# Mutations in a minibinder against the CdiA tRNA nuclease domain

The target is a tRNA nuclease CdiA C-terminal domain-containing protein from Burkholderiaceae.

Target sequence: MPAGTGAAVAGAGAAAAGKLIGSTENLTAAERGFINEMVSGGRTVEVIPSSNVGRSGDFLIDGKKYELKTMTNVVKQDSDGLSKAISSTAMDARGQSGGIIIDARNQAGMTPEIATRGISRALSRDSGSGEKIQSITIITSQGTVYVPRVPK

Starting binder sequence: MIKFKAFKINEDSSPEERYAYALVLYLFLKEDVEKGEDKEDAELMKKNMVFLKEKLDEYAKLIAQ

Predicted structure:
């Protein structure tokens, strides 16, 4: 019986790009852009086809399942409007995965502070309704915020 | 006024970093509750504030060691 042998080149060159597994044909341009950035940064991204329910497929990033949301069109761009949008997006995404990534780099007015305010609200709502969220990552033009659930 | 700094928290994070992170979450919730925003979720926010306060006390003790 022939052994399946992967041609992995582990530990070579620090500049080596990551790996993309699966098809991106059904993803939006924003989703493909995010994935390309993750792979260029050395991460392994696997795209898992959706169950044909009319939504994006799931993502594994370095073996962990994530739900990616893209935020660009929130009209109320003050702190309250943007933080509520973050909270609502996270609550919607948690039905798909406990690892949530919101790409808001092209959302006018989004800052790490506003994003964190929205995350704090989302985690409170989540704690009262199943504690499904394990982490939320928000990408803004001014920096990325990563907020894991505070361990008990 | 809360001054925010982008940061990441992981298993290697110090008690000081964990305290700062939990404090930011706590203070944003406190502000939202005091403003009366989202009354539907106010009880959930208050409950999470109690949890976060307990964690802040825990981390403060670790920092004092």
């Amino acid at each position: 019986m022939p052994a399946g042998t992967g041609a992995a080149v582990a530990g070579a060159g620090a500049a080596a790009a990551g790996k993309l597994i699966g098809s991106t044909e059904n993803l939006t341009a924003a989703e493909r852009g995010f994935i390309n950035e993750m792979v260029s940064g050395g991460r392994t991204v696997e795209v898992i086809p959706s169950s044909n329910v009319g939504r994006s497929g799931d993502f594994l990033i370095d073996g962990k399942k994530y739900e990616l949301k893209t935020m660009t069109n929130v009209v109320k761009q003050d702190s309250d409007g943007l933080s509520k949008a973050i909270s609502s997006t996270a609550m919607d995404a948690r039905g798909q995965s406990g690892g949530i990534i919101i790409d808001a780099r092209n959302q006018a007015g989004m800052t790490p502070e506003i994003a964190t305010r929205g995350i704090s609200r989302a985690l409170s709502r989540d704690s009262g309704s199943g504690e499904k969220i394990q982490s939320i990552t928000i990408i803004t033009s001014q920096g990325t915020v990563y907020v894991p659930r505070v361990p008990k | 006024m809360i001054k925010f700094k982008a940061f990441k928290i992981n298993e290697d994070s110090s008690p000081e970093e964990r305290y700062a992170y939990a404090l930011v979450l706590y203070l944003f919730l406190k502000e939202d509750v005091e403003k009366g925003e989202d009354k539907e979720d106010a009880e959930l926010m208050k409950k999470n504030m109690v949890f976060l306060k307990e964690k802040l006390d825990e981390y403060a003790k670790l920092i004092a060691q």

All structures and effects here are computer predictions, with nothing measured in a lab.

## L29Y and D32E

Problem. In the starting binder's first helix, L29 rests against target S120, and D32 forms salt bridges with target R117 and R121. What happens when both side chains grow?

Solution. The mutant is predicted to bind more weakly and has no reliable pose. This helix face may have little room for longer side chains, though neither mutation can be blamed alone. The starting design remains the parent.

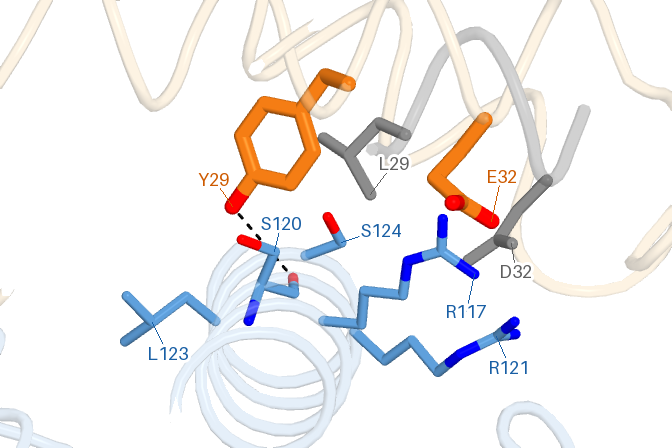
L29Y and D32E near target R117, S120 and R121, with old side chains gray, new ones orange and target residues blue. Dashes in these pictures mark polar contacts in a single prediction; some don't hold up in repeat predictions, and the text doesn't count them.

## D32E and Y59H

Problem. Binder D32 pairs with target R117 and R121, while Y59, in the second helix, only grazes target V150 and P151. How does D32E fare alongside Y59H?

Solution. The pair is expected to hurt, and the binder's placement becomes uncertain. Glutamate keeps the charge but adds a methylene, which could misalign the salt bridges; Y59H may also contribute.

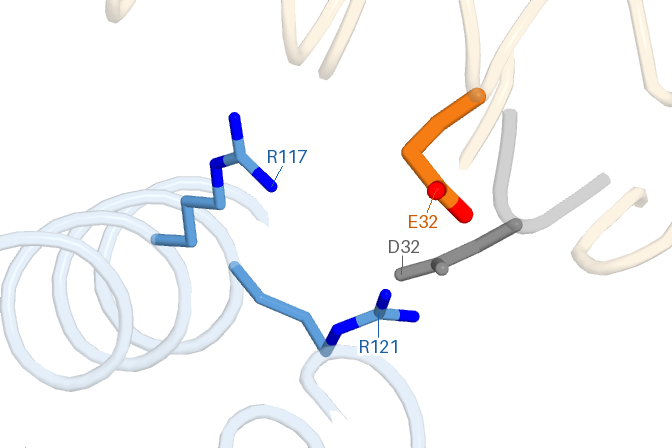
D32E beside target R117 and R121.

## F4M, L25F and F51D

Problem. Binder F4, in the N-terminal loop, touches target T116. First-helix L25 meets target S120 and V147, and second-helix F51 lies against target V150 and K152. What follows from replacing all three?

Solution. The combination is predicted to weaken binding, leaving no dependable pose. A ring at 25 may crowd the interface, and aspartate at 51 probably covers target V150 poorly, despite the nearby lysine.

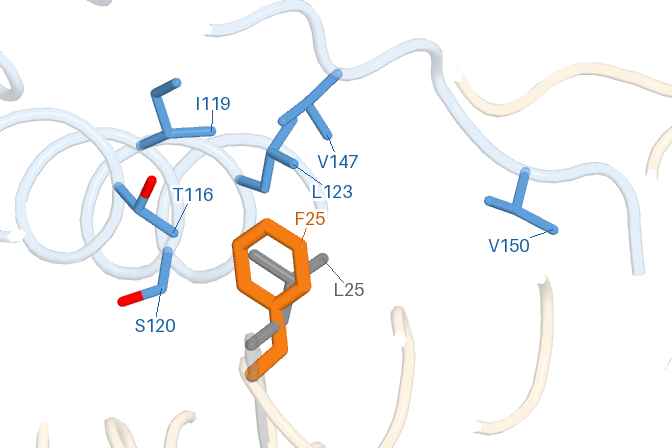
L25F among target I119, S120, L123 and V147.

## F28Y, D32E and L44W

Problem. First-helix F28 lies across target E113, T116 and R117, next to the salt bridges of binder D32. Second-helix L44 brushes target S124, R125 and G128. What does enlarging all three do?

Solution. These mutations are predicted to be deleterious together. The new contacts cannot be trusted, so crowding against the target helix is only a possible explanation.

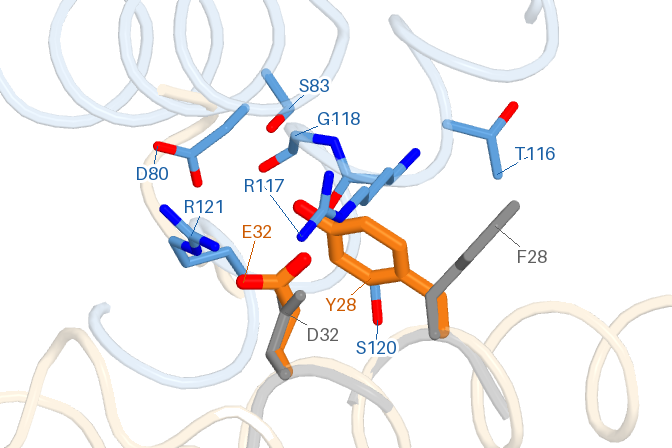
F28Y and D32E, overlaid on the parent's pose, near target T116, R117 and R121.

## M45Y

Problem. M45, in the binder's second helix, makes only glancing contact with target R121 and S124. How does tyrosine compare?

Solution. The mutant is predicted to bind far more tightly and becomes the parent. Y45 packs against target R121 and S124, and binder E37 gains contact with target D80. The broad, rigid ring probably fills space that the flexible methionine leaves open, giving the arginine side chain a surface to lie on.

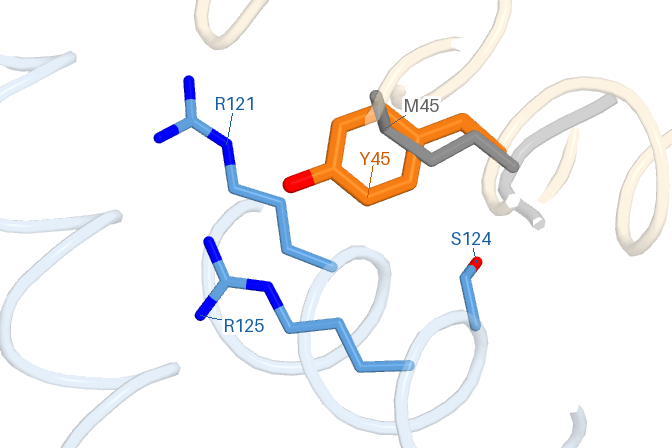
M45Y beside target R121, S124 and R125.

## M1E and D32N

Problem. Binder M1 has no lasting target contact, whereas D32 pairs with target R117 and R121. What happens when position 1 gains a negative charge and position 32 loses one?

Solution. Binding is predicted to be much weaker, with no reliable pose. Asparagine has roughly the shape of aspartate but cannot form salt bridges, making D32N the likelier cause, although it is not tested alone.

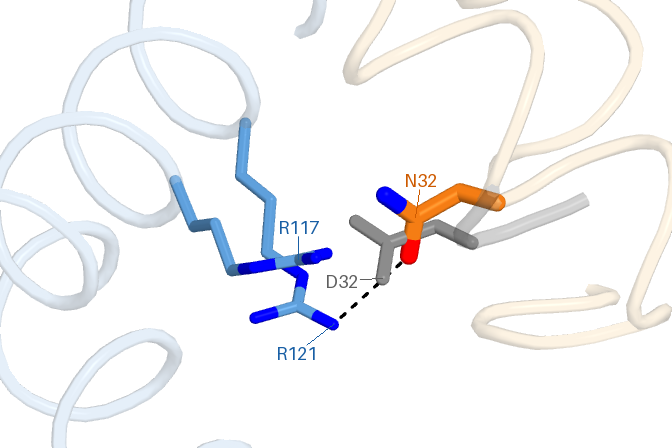
D32N beside target R117 and R121.

## K3H, Y45S and N48D

Problem. Binder K3 makes no consistent contact, Y45 rests on target R121 and S124, and second-helix N48 hydrogen-bonds to that serine. What is the effect of these three mutations?

Solution. They are expected to hurt. S45 makes a backbone hydrogen bond to target S124 but loses the ring's packing, while D48 touches the serine without the former hydrogen bond. H3 stays uninvolved. Either loss in the second helix could explain the result.

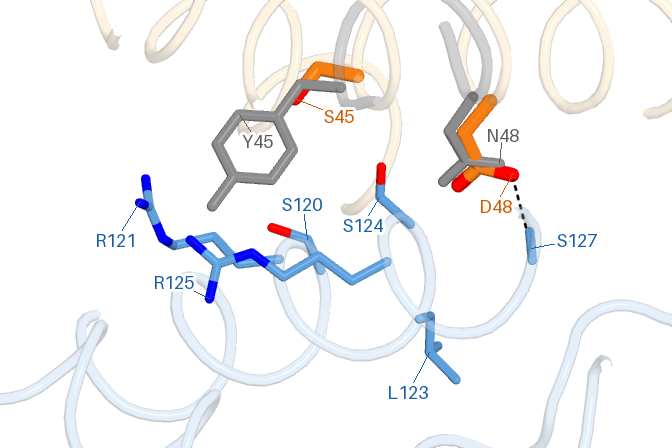
N48D and Y45S near target R121, S124 and R125.

## Y45S and F51E

Problem. Binder Y45 covers target R121 and S124, and binder F51 covers target V150 and K152. How do serine and glutamate perform in place of these rings?

Solution. The pair is predicted to be strongly deleterious, and the binder cannot be placed with confidence. Removing aromatic surface at separate points on the second helix probably costs more than any attraction between E51 and target K152 returns.

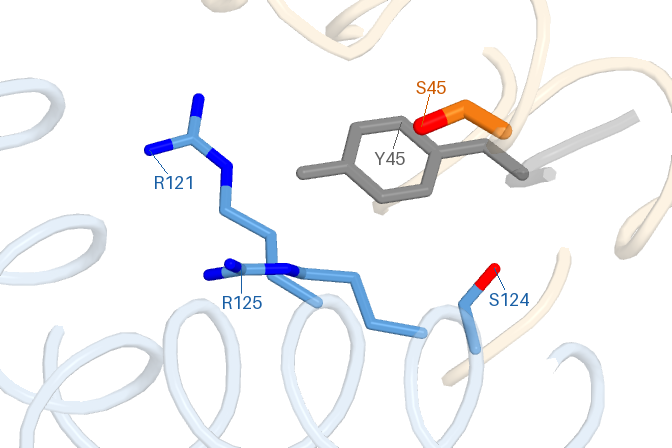
Y45S beside target R121, S124 and R125.

## F4L, F28V and L29Y

Problem. In the parent, F4 touches target P112 and T116, F28 spans target E113, T116 and R117, and L29 meets target S120. What if the first two shrink and the third grows?

Solution. The mutant is predicted to bind far more weakly, without a trustworthy pose. The smaller side chains may leave the target helix uncovered, and a ring at 29 may be poorly placed to compensate.

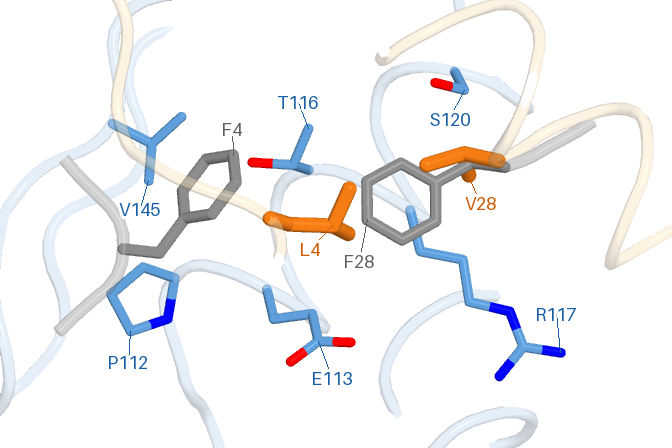
F4L and F28V, overlaid on the parent's pose, near target P112, E113, T116 and R117.

## F28A, D38N and L44D

Problem. Binder F28 lies on target E113, T116 and R117. D38, between the binder's helices, touches target K84 and forms salt bridges with target R121 and R125; binder L44 also meets R125. How does this combination fare?

Solution. It is predicted to weaken binding greatly. In a shifted pose, A28 reaches only target R117, and N38 trades the salt bridges for a hydrogen bond to target D80. D44 touches target S124 and R125, but binder D41 loses its salt bridge to R125. Lost packing and lost charge pairing probably both matter.

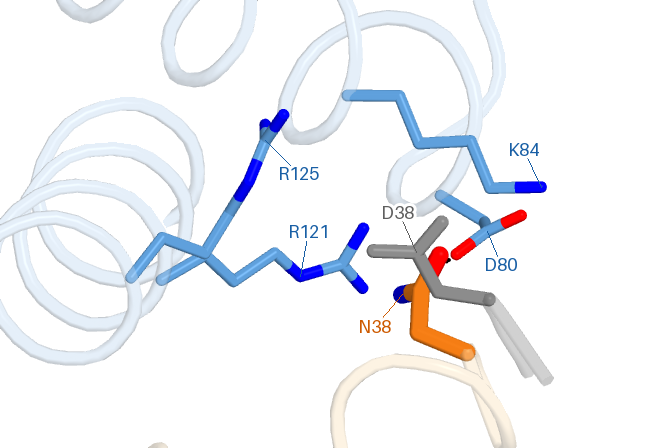
D38N among target D80, K84, R121 and R125.

## F7Y, L29A and K55E

Problem. Binder loop residue F7 grazes target Y146, and L29 touches target S120. Second-helix K55 rests on target V150 and hydrogen-bonds to the backbone of P151 and K152. What do these replacements do?

Solution. They are expected to hurt badly, and no dependable pose emerges. Glutamate cannot donate hydrogen bonds to backbone carbonyls as lysine can, and alanine offers less surface than leucine. Either could contribute, and the part played by F7Y is unknown.

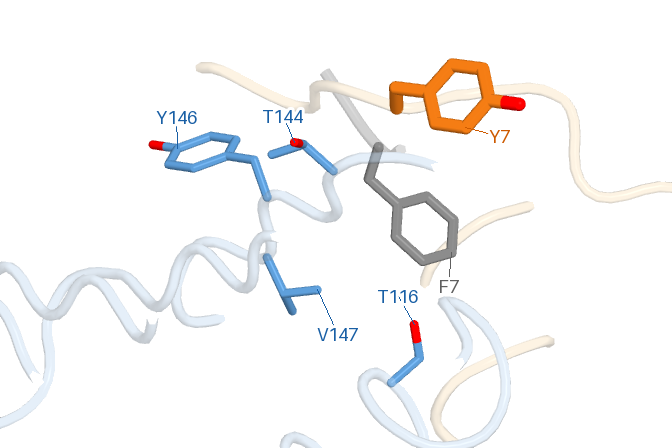
F7Y, overlaid on the parent's pose, near target T144, Y146 and V147.

## I2V and I9D

Problem. In the binder's N-terminal loop, I2 has no stable contact and I9 rests on target P148. What comes of trimming one and making the other acidic?

Solution. The pair is predicted to be strongly beneficial, and both mutations join M45Y in the parent. The pose shifts: V2 meets target I139, binder F4 reaches target F34 and M38, and binder F7 finds target Y66. D9 has no lasting contact. The loop appears to settle on another hydrophobic patch, though which mutation drives this is unclear.

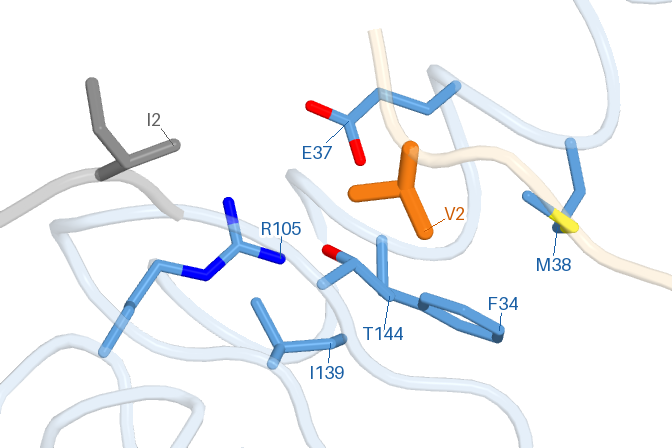
I2V near target F34, M38 and I139, with the previous binder overlaid on the new pose.

## D9I, R18W and G36E

Problem. Binder D9 and G36, both in loops, lack steady contacts, and first-helix R18 just reaches target P151. What happens with isoleucine back at 9, tryptophan at 18 and glutamate at 36?

Solution. The set is predicted to strengthen binding and is carried forward. The pose shifts again, with binder V2 leaving target I139 and F4 returning to target P112, E113 and T116. I9 packs against target V147 and P148 and pairs backbone to backbone with Y146. W18 covers target P148, V150 and P151, while E36 only skims target K84. Nonpolar packing along the target strand and the loop after it plausibly explains the gain, but no mutation is isolated.

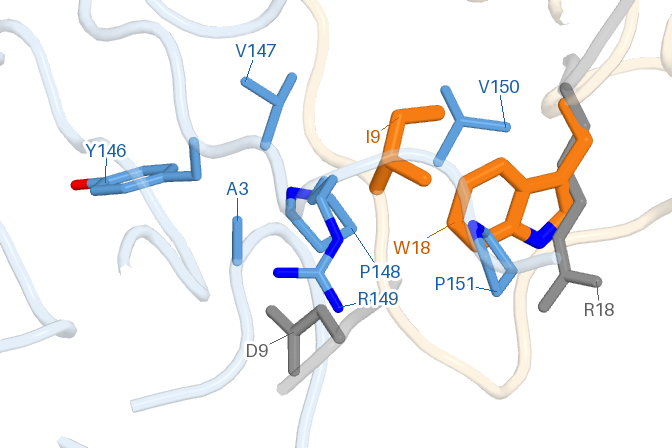
D9I and R18W near target Y146, V147, P148, V150 and P151, with the previous binder overlaid on the new pose.

## D41Y

Problem. D41, in the binder's second helix, packs against target R125 and forms a salt bridge with it. What does an uncharged ring do here?

Solution. The mutation is predicted to be neutral and is not kept. Y41 still lies against target R125, and binder E36 picks up a salt bridge to that arginine, which may offset the one lost.

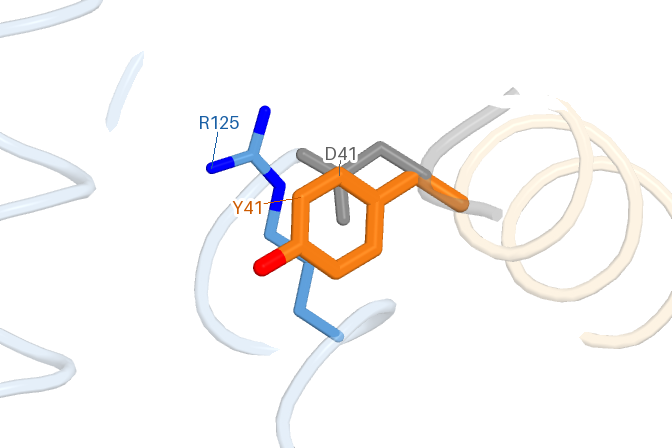
D41Y beside target R125.

## Y21V

Problem. Y21, in the binder's first helix, contacts target V147 and V150 and hydrogen-bonds to the backbone of P148. How does valine compare?

Solution. The mutant is predicted to bind more weakly. V21 hardly reaches those residues, the pose shifts, and binder F7 and I9 lose their backbone pairing with target Y146. Tyrosine's length and hydroxyl probably help align the binder with this strand, a job that hydrophobicity alone cannot do.

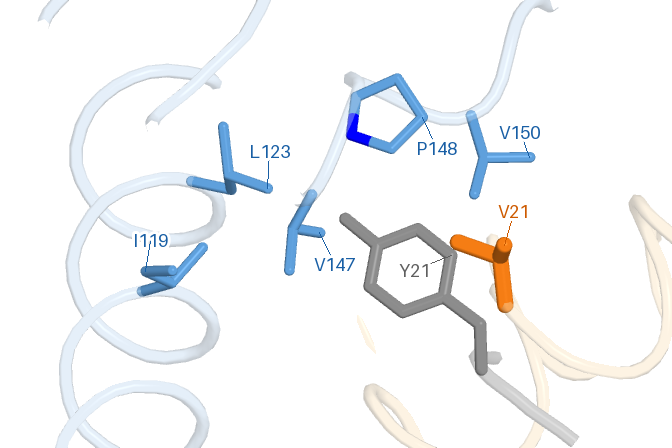
Y21V near target V147, P148 and V150.

## D32E and L44I

Problem. Binder D32 lies against target R117 and forms salt bridges with it and R121, while binder L44 touches target R125. What do two chemically conservative mutations do?

Solution. Together they are predicted to weaken binding sharply. E32 keeps the salt bridges but approaches the like charge of target D80, and I44 touches target S124 and R125. Binder K35 sits near target R117, another possible repulsion, and the backbone pairing with target Y146 is lost. Every mutant containing D32E is predicted to fare worse, suggesting that length matters here, although it never appears alone.

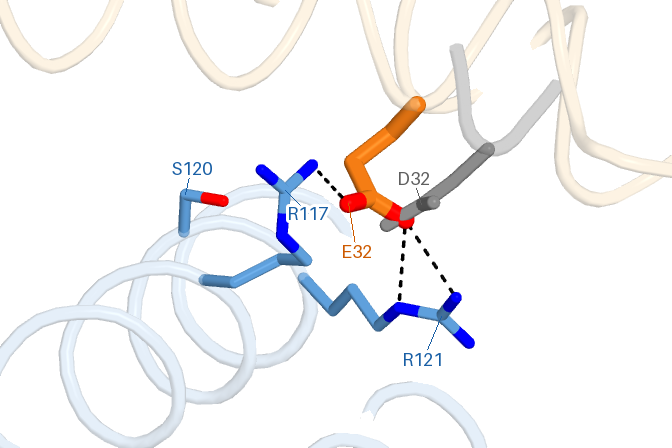
D32E beside target R117, S120 and R121.

## F28A

Problem. The ring of binder F28 spans target E113, T116 and R117. What happens when it alone is cut back to a methyl group?

Solution. The mutation is predicted to be highly deleterious. A28 touches only target R117, and farther away binder A6 leaves target P112 while I9 loses target Y146 and V147. The ring probably both covers the helix and steadies the N-terminal loop. Even charged target residues offer carbon chains to pack against.

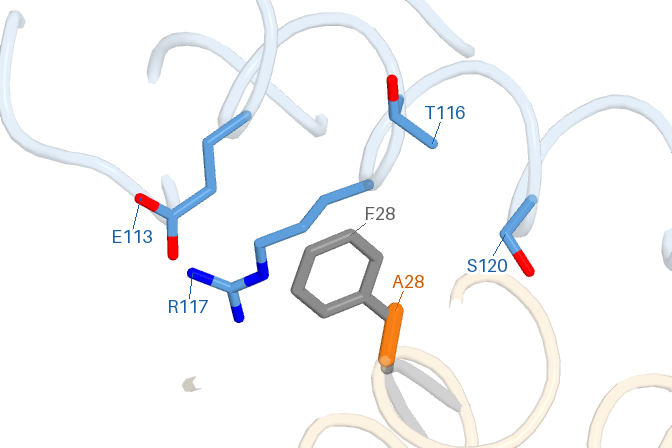
F28A near target E113, T116, R117 and S120.

## E36Q

Problem. E36, in the loop between the binder's helices, lightly touches target K84. What is the effect of removing its charge?

Solution. Predicted binding is essentially unchanged, and the parent is retained. Q36 makes no lasting contact, and binder L44 slips off target R125. The charge at this peripheral position seems to contribute little.

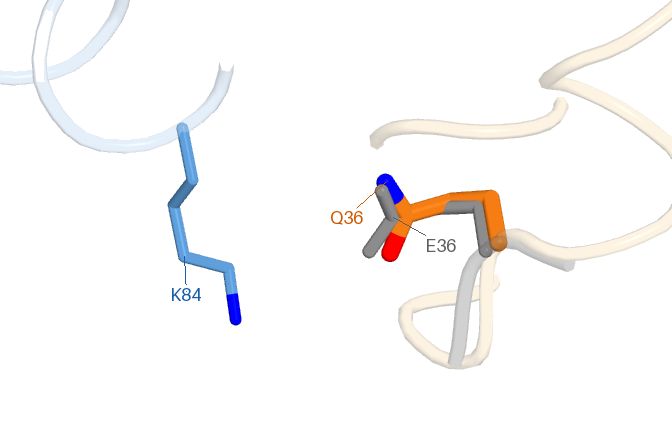
E36Q beside target K84.

## The best design and what the target favors

The best design of the series carries I2V, R18W, G36E and M45Y, with isoleucine restored at position 9. It is predicted to bind far more tightly than the start, through a confidently modelled interface.

Final binder sequence: MVKFKAFKINEDSSPEEWYAYALVLYLFLKEDVEKEEDKEDAELYKKNMVFLKEKLDEYAKLIAQ

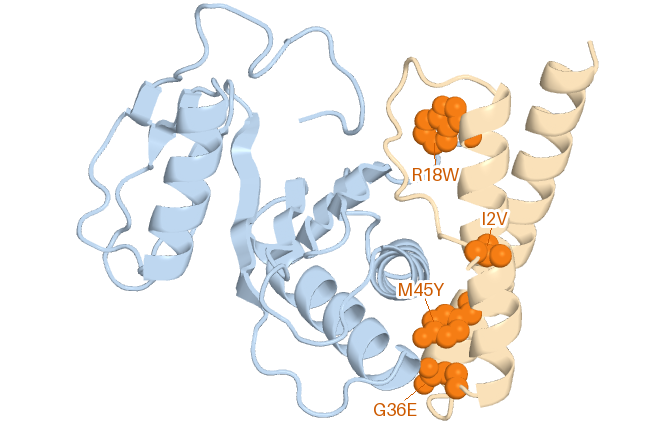
The final complex, with the target pale blue, the binder pale orange and side chains that differ from the start as orange spheres.

Along the target helix from P112 to R125, the predictions favor aromatic packing beside well-placed negative charge. Binder F28 and Y45 have the clearest support, each from a single mutation. Binder E31 pairs with target R117, and D32 with R117 and R121; combined mutations suggest that position 32 needs both the charge and the short reach of aspartate. Binder F4, L25, L29 and the hydrogen-bonding N48 fill out this face.

Along target Y146 to K152, the predictions favor nonpolar side chains and hydrogen bonds to the backbone. Binder Y21 supplies both. Less directly supported are the packing of binder I9, W18, F51 and L52, the backbone pairing of F7 and I9, and a hydrogen-bond donor at K55.

Binder positions 36 and 41 are more forgiving, accepting glutamine and tyrosine respectively. The predictions argue against small side chains at 21, 28 and 45 and, on the evidence of combined mutations, against lengthening or neutralizing D32, putting tyrosine at 29, or placing acids at 51 and 55.